The target is the KfrA N-terminal DNA-binding domain-containing protein from Aeromonas.

Target sequence: MNNNEVFKTLLHLTGCSKNKPLLLELFALGGQPEITHSLVRGWRADPASSRGTAMPDWALRAFFAGLFEYRDRQADQGVEVFCFPRDPDARCD

Starting nanobody, numbered sequentially along the chain as the target is: QVQLQESGGGLVQAGGSLRLSCAASGRTDNIYMMAWFRQTPGKEREFVAAIFLESGNTLYADSVKGRLTISRGNAKNTVSLQMNVLKPDDTAVYYCAAGDVYRNIADGYWGQGTQVTVSS

In silico complex, binder last:
Amino acid sequence: MNNNEVFKTLLHLTGCSKNKPLLLELFALGGQPEITHSLVRGWRADPASSRGTAMPDWALRAFFAGLFEYRDRQADQGVEVFCFPRDPDARCD
Amino acid sequence: QVQLQESGGGLVQAGGSLRLSCAASGRTDNIYMMAWFRQTPGKEREFVAAIFLESGNTLYADSVKGRLTISRGNAKNTVSLQMNVLKPDDTAVYYCAAGDVYRNIADGYWGQGTQVTVSS
């Protein structure tokens, strides 16, 4: 499983795939505030698409760091996120 | 198509406090974050603080942690920067910036800046 497949799986599991502002926030919290919507689209793109680009290790690491940082900050406010409900559309509020 | 207006700059003695404000107007539907940068003559703009408008999460430069606080204002797409225990090194033009979901902050929207001067 390559980085793009891991990233897309994480987006599905966390319910973040439909929340563009949150996606960009996660990268920023993970130390990469320069990540753009266009870059994220490239990492999510269908491999048959001309927009498909390989996700580098540092970007995936930033996304993981951002997920944990966001969860910790939400927990400090008494909010549980990324709890993996059976309905994946119920997350990333 | 988004306009940013800073206010609240001025002259303050070292150890003092100042509150900057920034309001975004125009086509703000896709704005997800707002930020403050500062610039002294002859240097590149330096990140100060950012806030994500939906979550309220904040980011700070190490040099300002504990002294400067970014927060959302009462009006939509309004942020403020509370500046406490000000030092002469905090003297700069402070710029408000906003990022939308389609471009990064560097290519986003910028205000004209407001001067903050901290005298010793």

Every structure and binding outcome here is a computed prediction rather than a measurement.

Is there any binding benefit from changing the binder's Ser55 to Thr and Val101 to Ala? None: the pair is predicted to be a large liability, and the starting design remains the reference, the best so far. In it, Ser55 in CDR2 hydrogen-bonds to the target's Glu25, while Val101 in CDR3 rests against the target's Lys20, Pro21 and Leu24. Alanine may be too small to cover that patch, but the variant has no reliable modelled placement, and either replacement could be responsible.

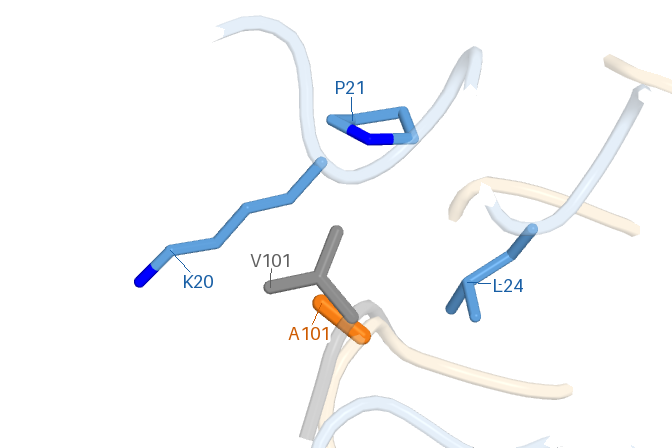
Val101 to Ala beside the target's Lys20, Pro21 and Leu24, with the old side chain gray, the new one orange and target residues blue. The close-ups each come from a single predicted structure, whose polar contacts are dashed; the text goes by what most predictions agree on, which may be fewer bonds.

Would ordering Tyr102 to Asp with Asn104 to Arg give you a better binder? Yes, a better one by prediction, and it becomes the reference. Both CDR3 positions actually loosen their contacts. Tyr102 lay against the target's His37, which Asp only grazes. Asn104 hydrogen-bonded to the target's Glu34 and leaned on Thr36, and Arg merely brushes both. However, the binder's Val101 gains a backbone-to-backbone hydrogen bond with His37, so the loop may be better seated.

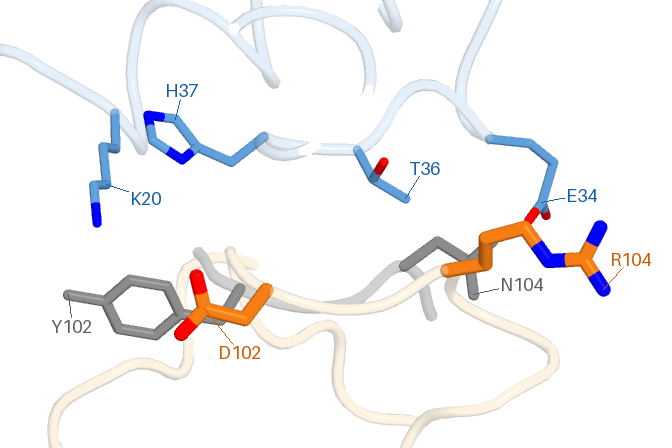
Tyr102 to Asp and Asn104 to Arg near the target's Lys20, Glu34, Thr36 and His37.

A colleague proposes Leu59 to Asn, Val101 to Arg and Ile105 to Arg: does that variant bind more strongly or more poorly than the reference? Far more poorly, the prediction says. Leu59 in CDR2 covers the target's Ala28 and Leu29, Val101 sits by Lys20, Pro21 and Leu24, and Ile105 in CDR3 skims Pro33 and Glu34. Making all three binder residues polar or charged plausibly sacrifices hydrophobic contact, though no dependable pose emerges to show it.

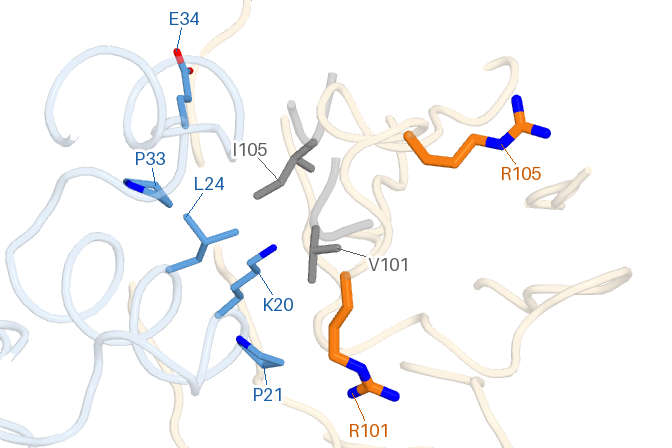
Val101 to Arg and Ile105 to Arg with the target's Lys20, Pro21, Leu24, Pro33 and Glu34.

How would you classify Phe52 to Ser with Ile105 to Val: affinity-enhancing, affinity-reducing or neutral? Strongly affinity-reducing, as modelled. The Phe52 ring in CDR2 lies on Glu25 and Ala28 in a target helix, whereas Ile105 makes only glancing contact. Losing the ring seems the likelier cause, but the replacements come together and the variant's position on the target is uncertain.

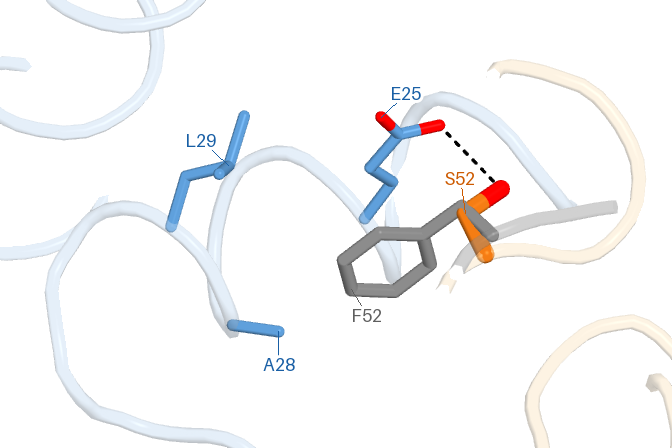
Phe52 to Ser facing the target's Glu25, Ala28 and Leu29.

Does binding gain anything from Phe52 to His, Asn57 to Leu and Leu59 to Gln? No, a large loss is predicted, with no trustworthy pose. In the reference, Asn57 hydrogen-bonds to the target's Glu25 and rests against Arg73, and a leucine side chain cannot supply that bond. Histidine and glutamine also bring polar groups to the two binder positions that cover the target's Ala28. This reversal of CDR2's polar and nonpolar pattern probably suits the helix poorly.

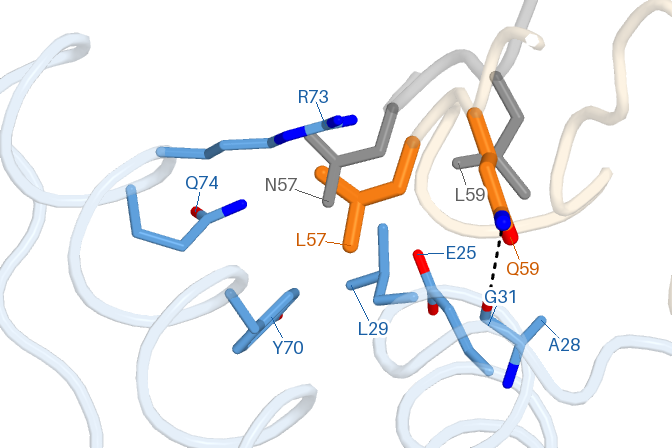
Asn57 to Leu and Leu59 to Gln near the target's Glu25, Ala28, Leu29, Tyr70 and Arg73.

If you ordered Arg103 to Leu with Arg104 to Asn, would you have a better binder than now? No, an equivalent one is expected, and the reference stays. Arg103 in CDR3 only brushed the target's Thr36, and Leu makes no lasting contact. Asn104 settles against Thr36 more fully than Arg did, while the binder's Val101 loses its backbone bond to His37. These shifts may offset each other, and neither arginine appears essential.

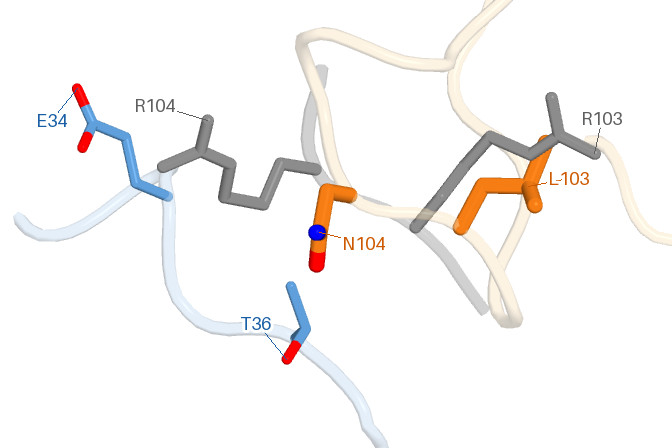
Arg103 to Leu and Arg104 to Asn beside the target's Glu34 and Thr36.

What would you tell a colleague who asks how Phe52 to Leu with Leu59 to Val compares with the reference? That it is predicted to bind much more weakly. Both replacements stay hydrophobic, but both shrink the side chains that cover the target's Glu25, Ala28 and Leu29. The variant cannot be placed with confidence, so it is only an inference that this surface needs reach and shape as well as nonpolar character.

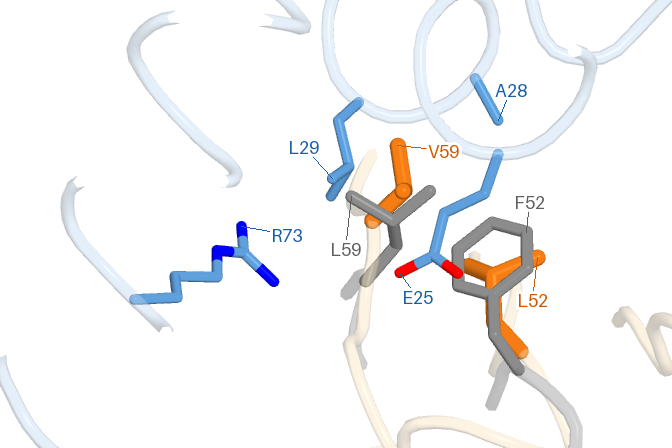
Phe52 to Leu and Leu59 to Val with the target's Glu25, Ala28, Leu29 and Arg73.

Is the combination of Gly99 to Val, Val101 to Leu and Arg103 to Lys enhancing, reducing or neutral for affinity? Enhancing, by prediction, and all three CDR3 replacements enter the reference. Leu101 keeps valine's contacts with the target's Lys20, Pro21 and Leu24, along with the backbone bond to His37. Position 99 has no stable target contact before or after, and Lys103 grazes Thr36 as Arg did. Elsewhere, the binder's Phe52 now reaches the target's Leu29, and Ile105 presses against Glu34. The whole interface may sit more snugly, though no single replacement can claim the credit.

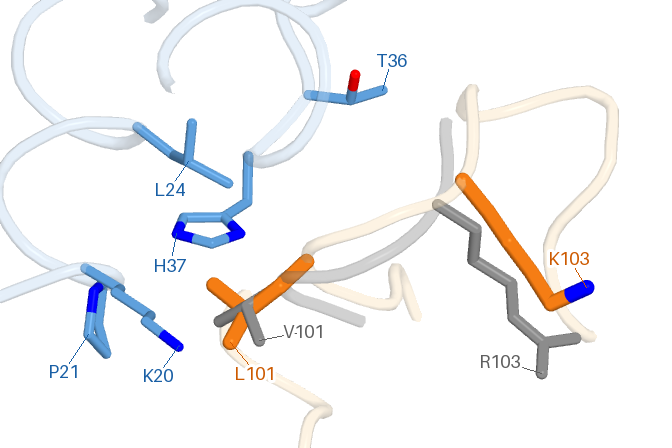
Val101 to Leu and Arg103 to Lys near the target's Lys20, Pro21, Leu24, Thr36 and His37.

Any binding benefit from Phe52 to Thr alone? None: it is a severe predicted liability, and this time the cause is isolated. Phenylalanine spans the target's Glu25, Ala28 and Leu29, while the threonine variant finds no convincing pose. A short, polar side chain presumably cannot replace that broad nonpolar face.

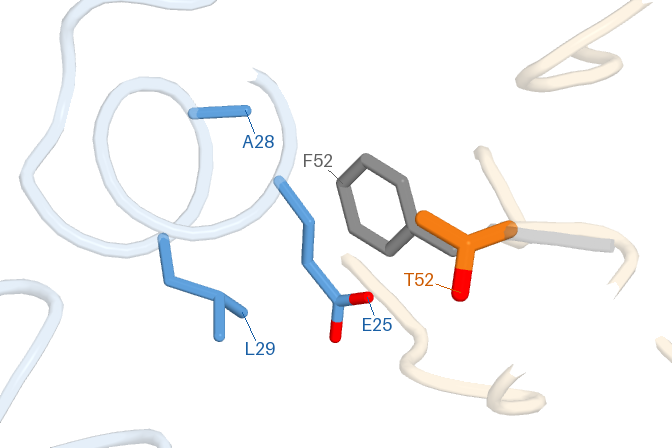
Phe52 to Thr, laid onto the earlier design's pose, with the target's Glu25, Ala28 and Leu29.

Would ordering Gly108 to Ser improve on the binder you have? Yes, the prediction favors it, and Ser108 is carried forward. Neither residue at this CDR3 position holds a contact with the target, and the binder's Leu101 even loses touch with the target's Pro21. The contacts do not explain the gain. Serine allows fewer backbone conformations than glycine and might steady the loop, but that is conjecture.

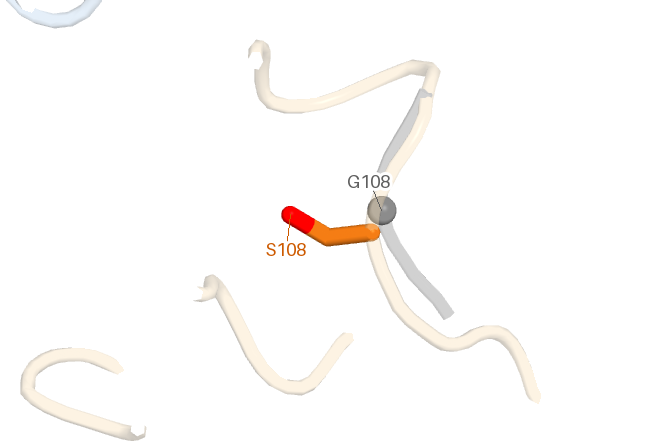
Gly108 to Ser, with no target residue close enough to be drawn.

Your colleague brings you Phe52 to Tyr, Ser55 to Asn and Leu101 to Asn: stronger or weaker than the reference? Far weaker in the prediction, with no credible pose. Tyrosine keeps the ring but adds a hydroxyl near the target's Ala28 and Leu29. Asn55 may not reproduce serine's hydrogen bond to the target's Glu25, and Asn101 puts a polar group where leucine lies against Lys20 and His37. This round cannot separate the three effects.

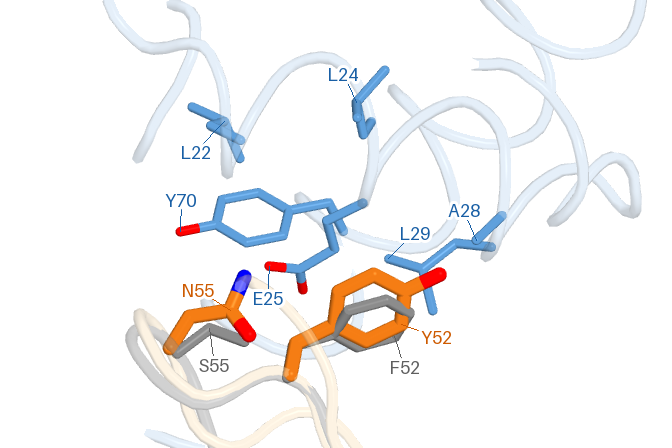
Phe52 to Tyr and Ser55 to Asn, laid onto the earlier design's pose, near the target's Leu24, Glu25, Ala28 and Leu29.

Which class fits Asp102 to Asn, Arg104 to Asn and Ile105 to Gln: enhancing, reducing or neutral? Sharply affinity-reducing, as computed, and the variant's placement is unresolved. Asp102 lightly touches the target's Thr36, His37 and Ser38, and Arg104 skims Glu34 and Thr36. Ile105 by now lies against the target's Pro33 and Glu34, with a backbone hydrogen bond to the latter. Since Asn104 was tolerated earlier, suspicion falls on losing isoleucine's nonpolar contact or aspartate's charge.

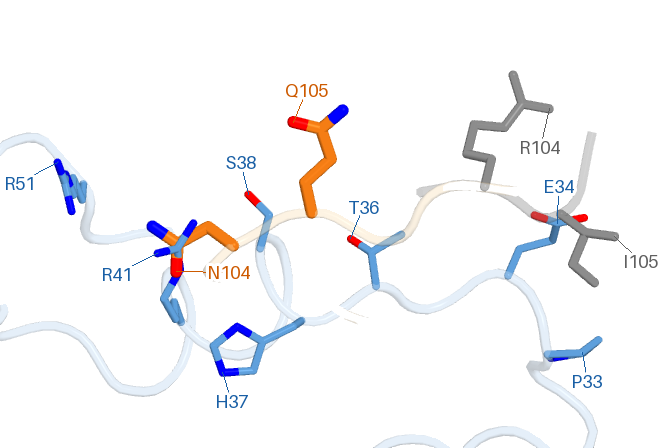
Arg104 to Asn and Ile105 to Gln, laid onto the earlier design's pose, by the target's Pro33, Glu34, Thr36 and His37.

Is there a benefit in Phe52 to Ile, Asn57 to Met and Thr58 to Ile? No, they are predicted to do considerable harm, and no reliable pose is found. The ring over the target's helix goes, as does the amide that hydrogen-bonds to its Glu25. Thr58 in CDR2 bonds to the target's Arg73 through its backbone, which isoleucine could in principle still do, so the other two replacements are the more natural suspects.

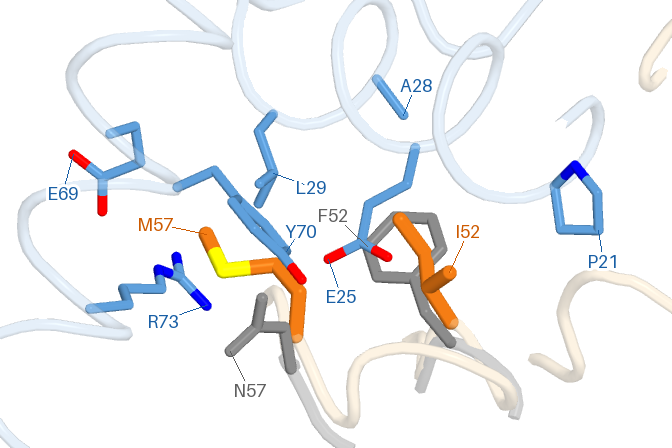
Phe52 to Ile and Asn57 to Met, laid onto the earlier design's pose, with the target's Glu25, Ala28, Leu29 and Arg73.

Would an order for Tyr32 to Leu with Arg104 to Thr bring you a better binder? No, a much worse one is expected. Tyr32 in CDR1 covers the target's Pro21 and Leu24, but leucine reaches only Pro21. Thr104 brushes the target's Glu34 and Thr36 just as Arg did. In addition, the binder's Phe52 loses contact with Leu29, and Leu101 loses its backbone bond to His37. The tyrosine may therefore help seat both neighboring loops, although it is not tested alone.

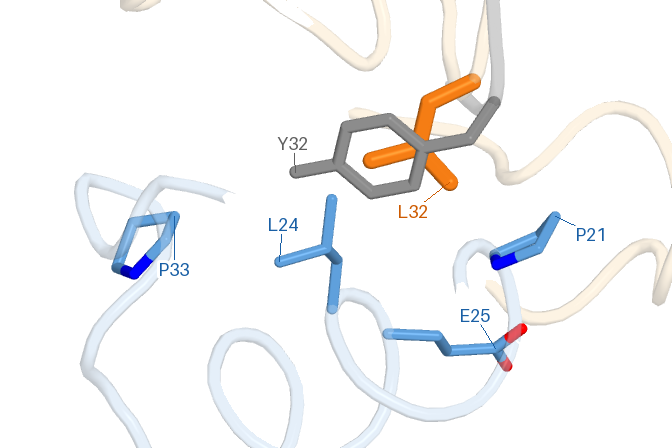
Tyr32 to Leu beside the target's Pro21, Leu24, Glu25 and Pro33.

A colleague wants your opinion on Leu101 to Lys: does it tighten or weaken binding? It is predicted to weaken it greatly, leaving no dependable pose. Leucine nestles against the target's Lys20 and His37 while its backbone bonds to the histidine. Lysine would bring a positive charge close to Lys20 and give up a compact hydrophobic shape. Either could explain the loss, and both fit the earlier result with Arg at this position.

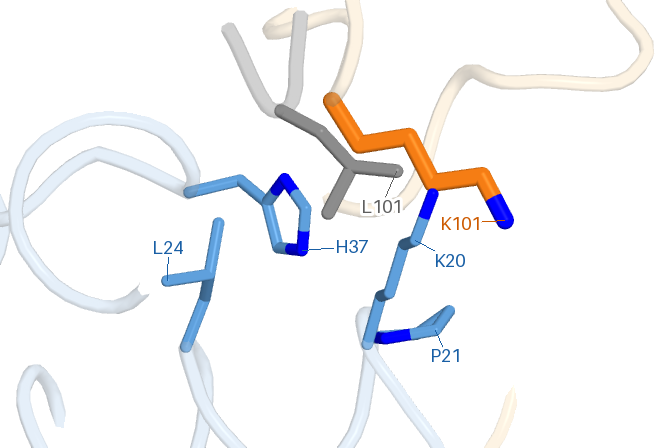
Leu101 to Lys, laid onto the earlier design's pose, among the target's Lys20, Pro21, Leu24 and His37.

Would you call Phe52 to Leu, Ser55 to Arg and Asp102 to Leu enhancing, reducing or neutral? Heavily affinity-reducing, according to the prediction. Arginine might seem a good partner for the target's Glu25, but it is far longer than the serine that already bonds there. The variant also gives up the binder's Phe52 ring and the charge near the target's His37. Without a secure pose, the blame cannot be divided.

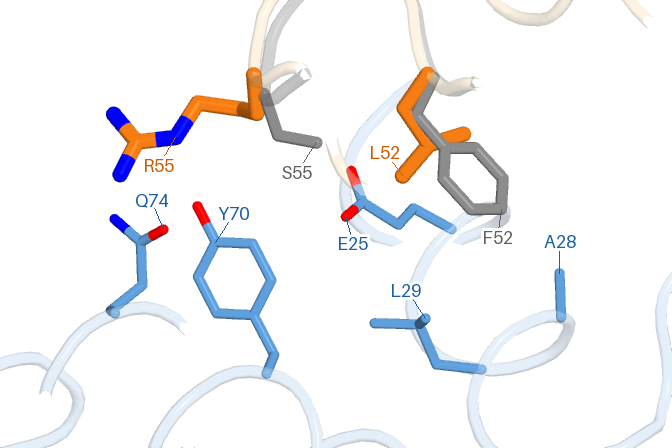
Phe52 to Leu and Ser55 to Arg, laid onto the earlier design's pose, near the target's Glu25, Ala28, Leu29 and Tyr70.

Does binding benefit from Leu101 to Ile with Arg104 to Tyr? No, the pair is a predicted liability, though a milder one than the preceding losses. Ile101 touches the target's Lys20, Pro21 and Leu24 but lacks leucine's contact and backbone bond with His37. Tyr104 leans on the target's Thr36, which Arg only grazed. The added contacts apparently fail to make up for what is lost at His37.

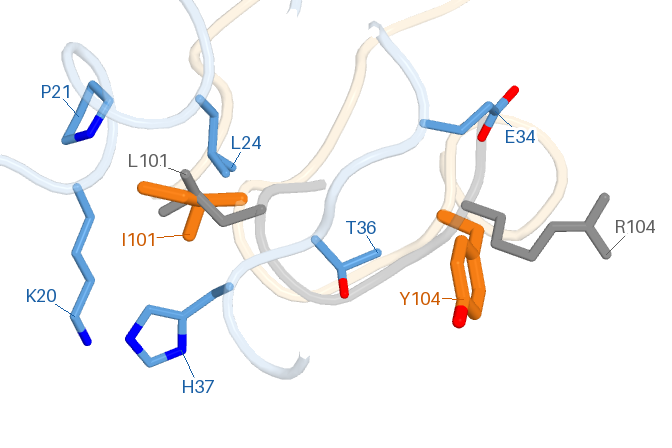
Leu101 to Ile and Arg104 to Tyr with the target's Lys20, Pro21, Leu24, Thr36 and His37.

Would ordering Phe52 to Leu by itself give you a better binder? No, a far worse one by prediction. Leucine keeps contact with the target's Glu25 but no longer reaches Ala28 or Leu29. Hydrophobicity alone thus seems insufficient, and this replacement could account for much of the loss in both earlier rounds that included it.

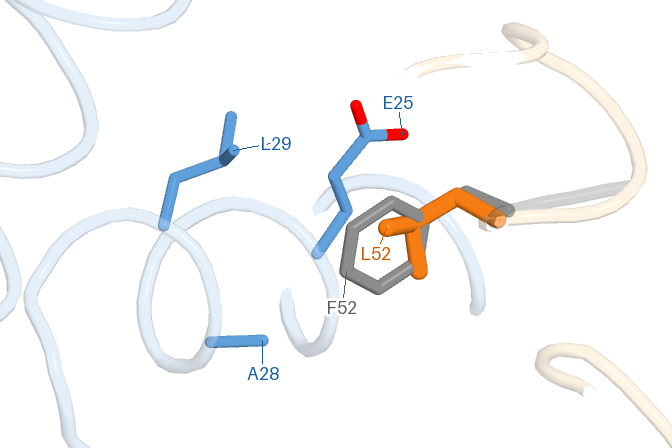
Phe52 to Leu facing the target's Glu25, Ala28 and Leu29.

The best design overall is the reference reached with Gly108 to Ser, which also carries Gly99 to Val, Val101 to Leu, Tyr102 to Asp, Arg103 to Lys and Asn104 to Arg. It has a confidently modelled interface and is predicted to bind far better than the start.

Final sequence: QVQLQESGGGLVQAGGSLRLSCAASGRTDNIYMMAWFRQTPGKEREFVAAIFLESGNTLYADSVKGRLTISRGNAKNTVSLQMNVLKPDDTAVYYCAAVDLDKRIADSYWGQGTQVTVSS

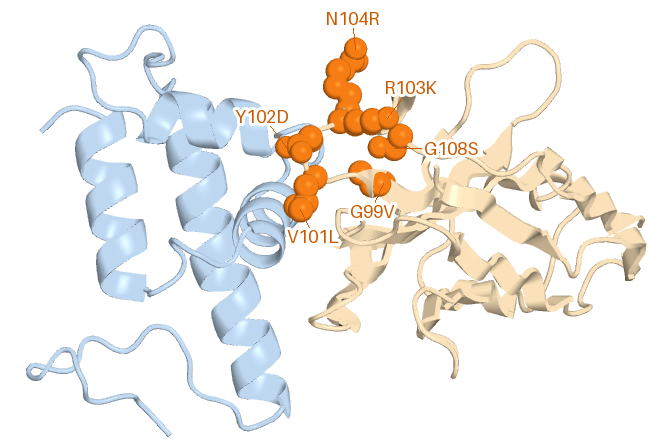
The whole final complex, with the target pale blue, the binder pale orange and the side chains that differ from the start as orange spheres.

For this target, the predictions favor broad nonpolar cover of the helical surface from Pro21 to Leu29. On the binder, that means Tyr32 over the target's Pro21 and Leu24, Leu59 on Ala28, and above all Phe52 across Glu25, Ala28 and Leu29. Every variant lacking that phenylalanine fares far worse. Beside it, the predictions favor small hydrogen-bonding side chains, Ser55 and Asn57, for the target's Glu25, with the backbone of Thr58 bonding to Arg73. The support for Tyr32 and for positions 55 to 59 comes from contacts and combined replacements.

In CDR3, the favored side chains are hydrophobic at 101 and 105: Leu101 against the target's Lys20 and His37, and Ile105 against Pro33 and Glu34, each adding a backbone hydrogen bond. Positions 103 and 104 appear more forgiving, and Ser108 helps without touching the target. The predictions argue against shrinking the aromatic residues, removing the hydrogen-bond partners of the target's Glu25, making the binder's nonpolar contact positions polar, or placing a positive charge at 101.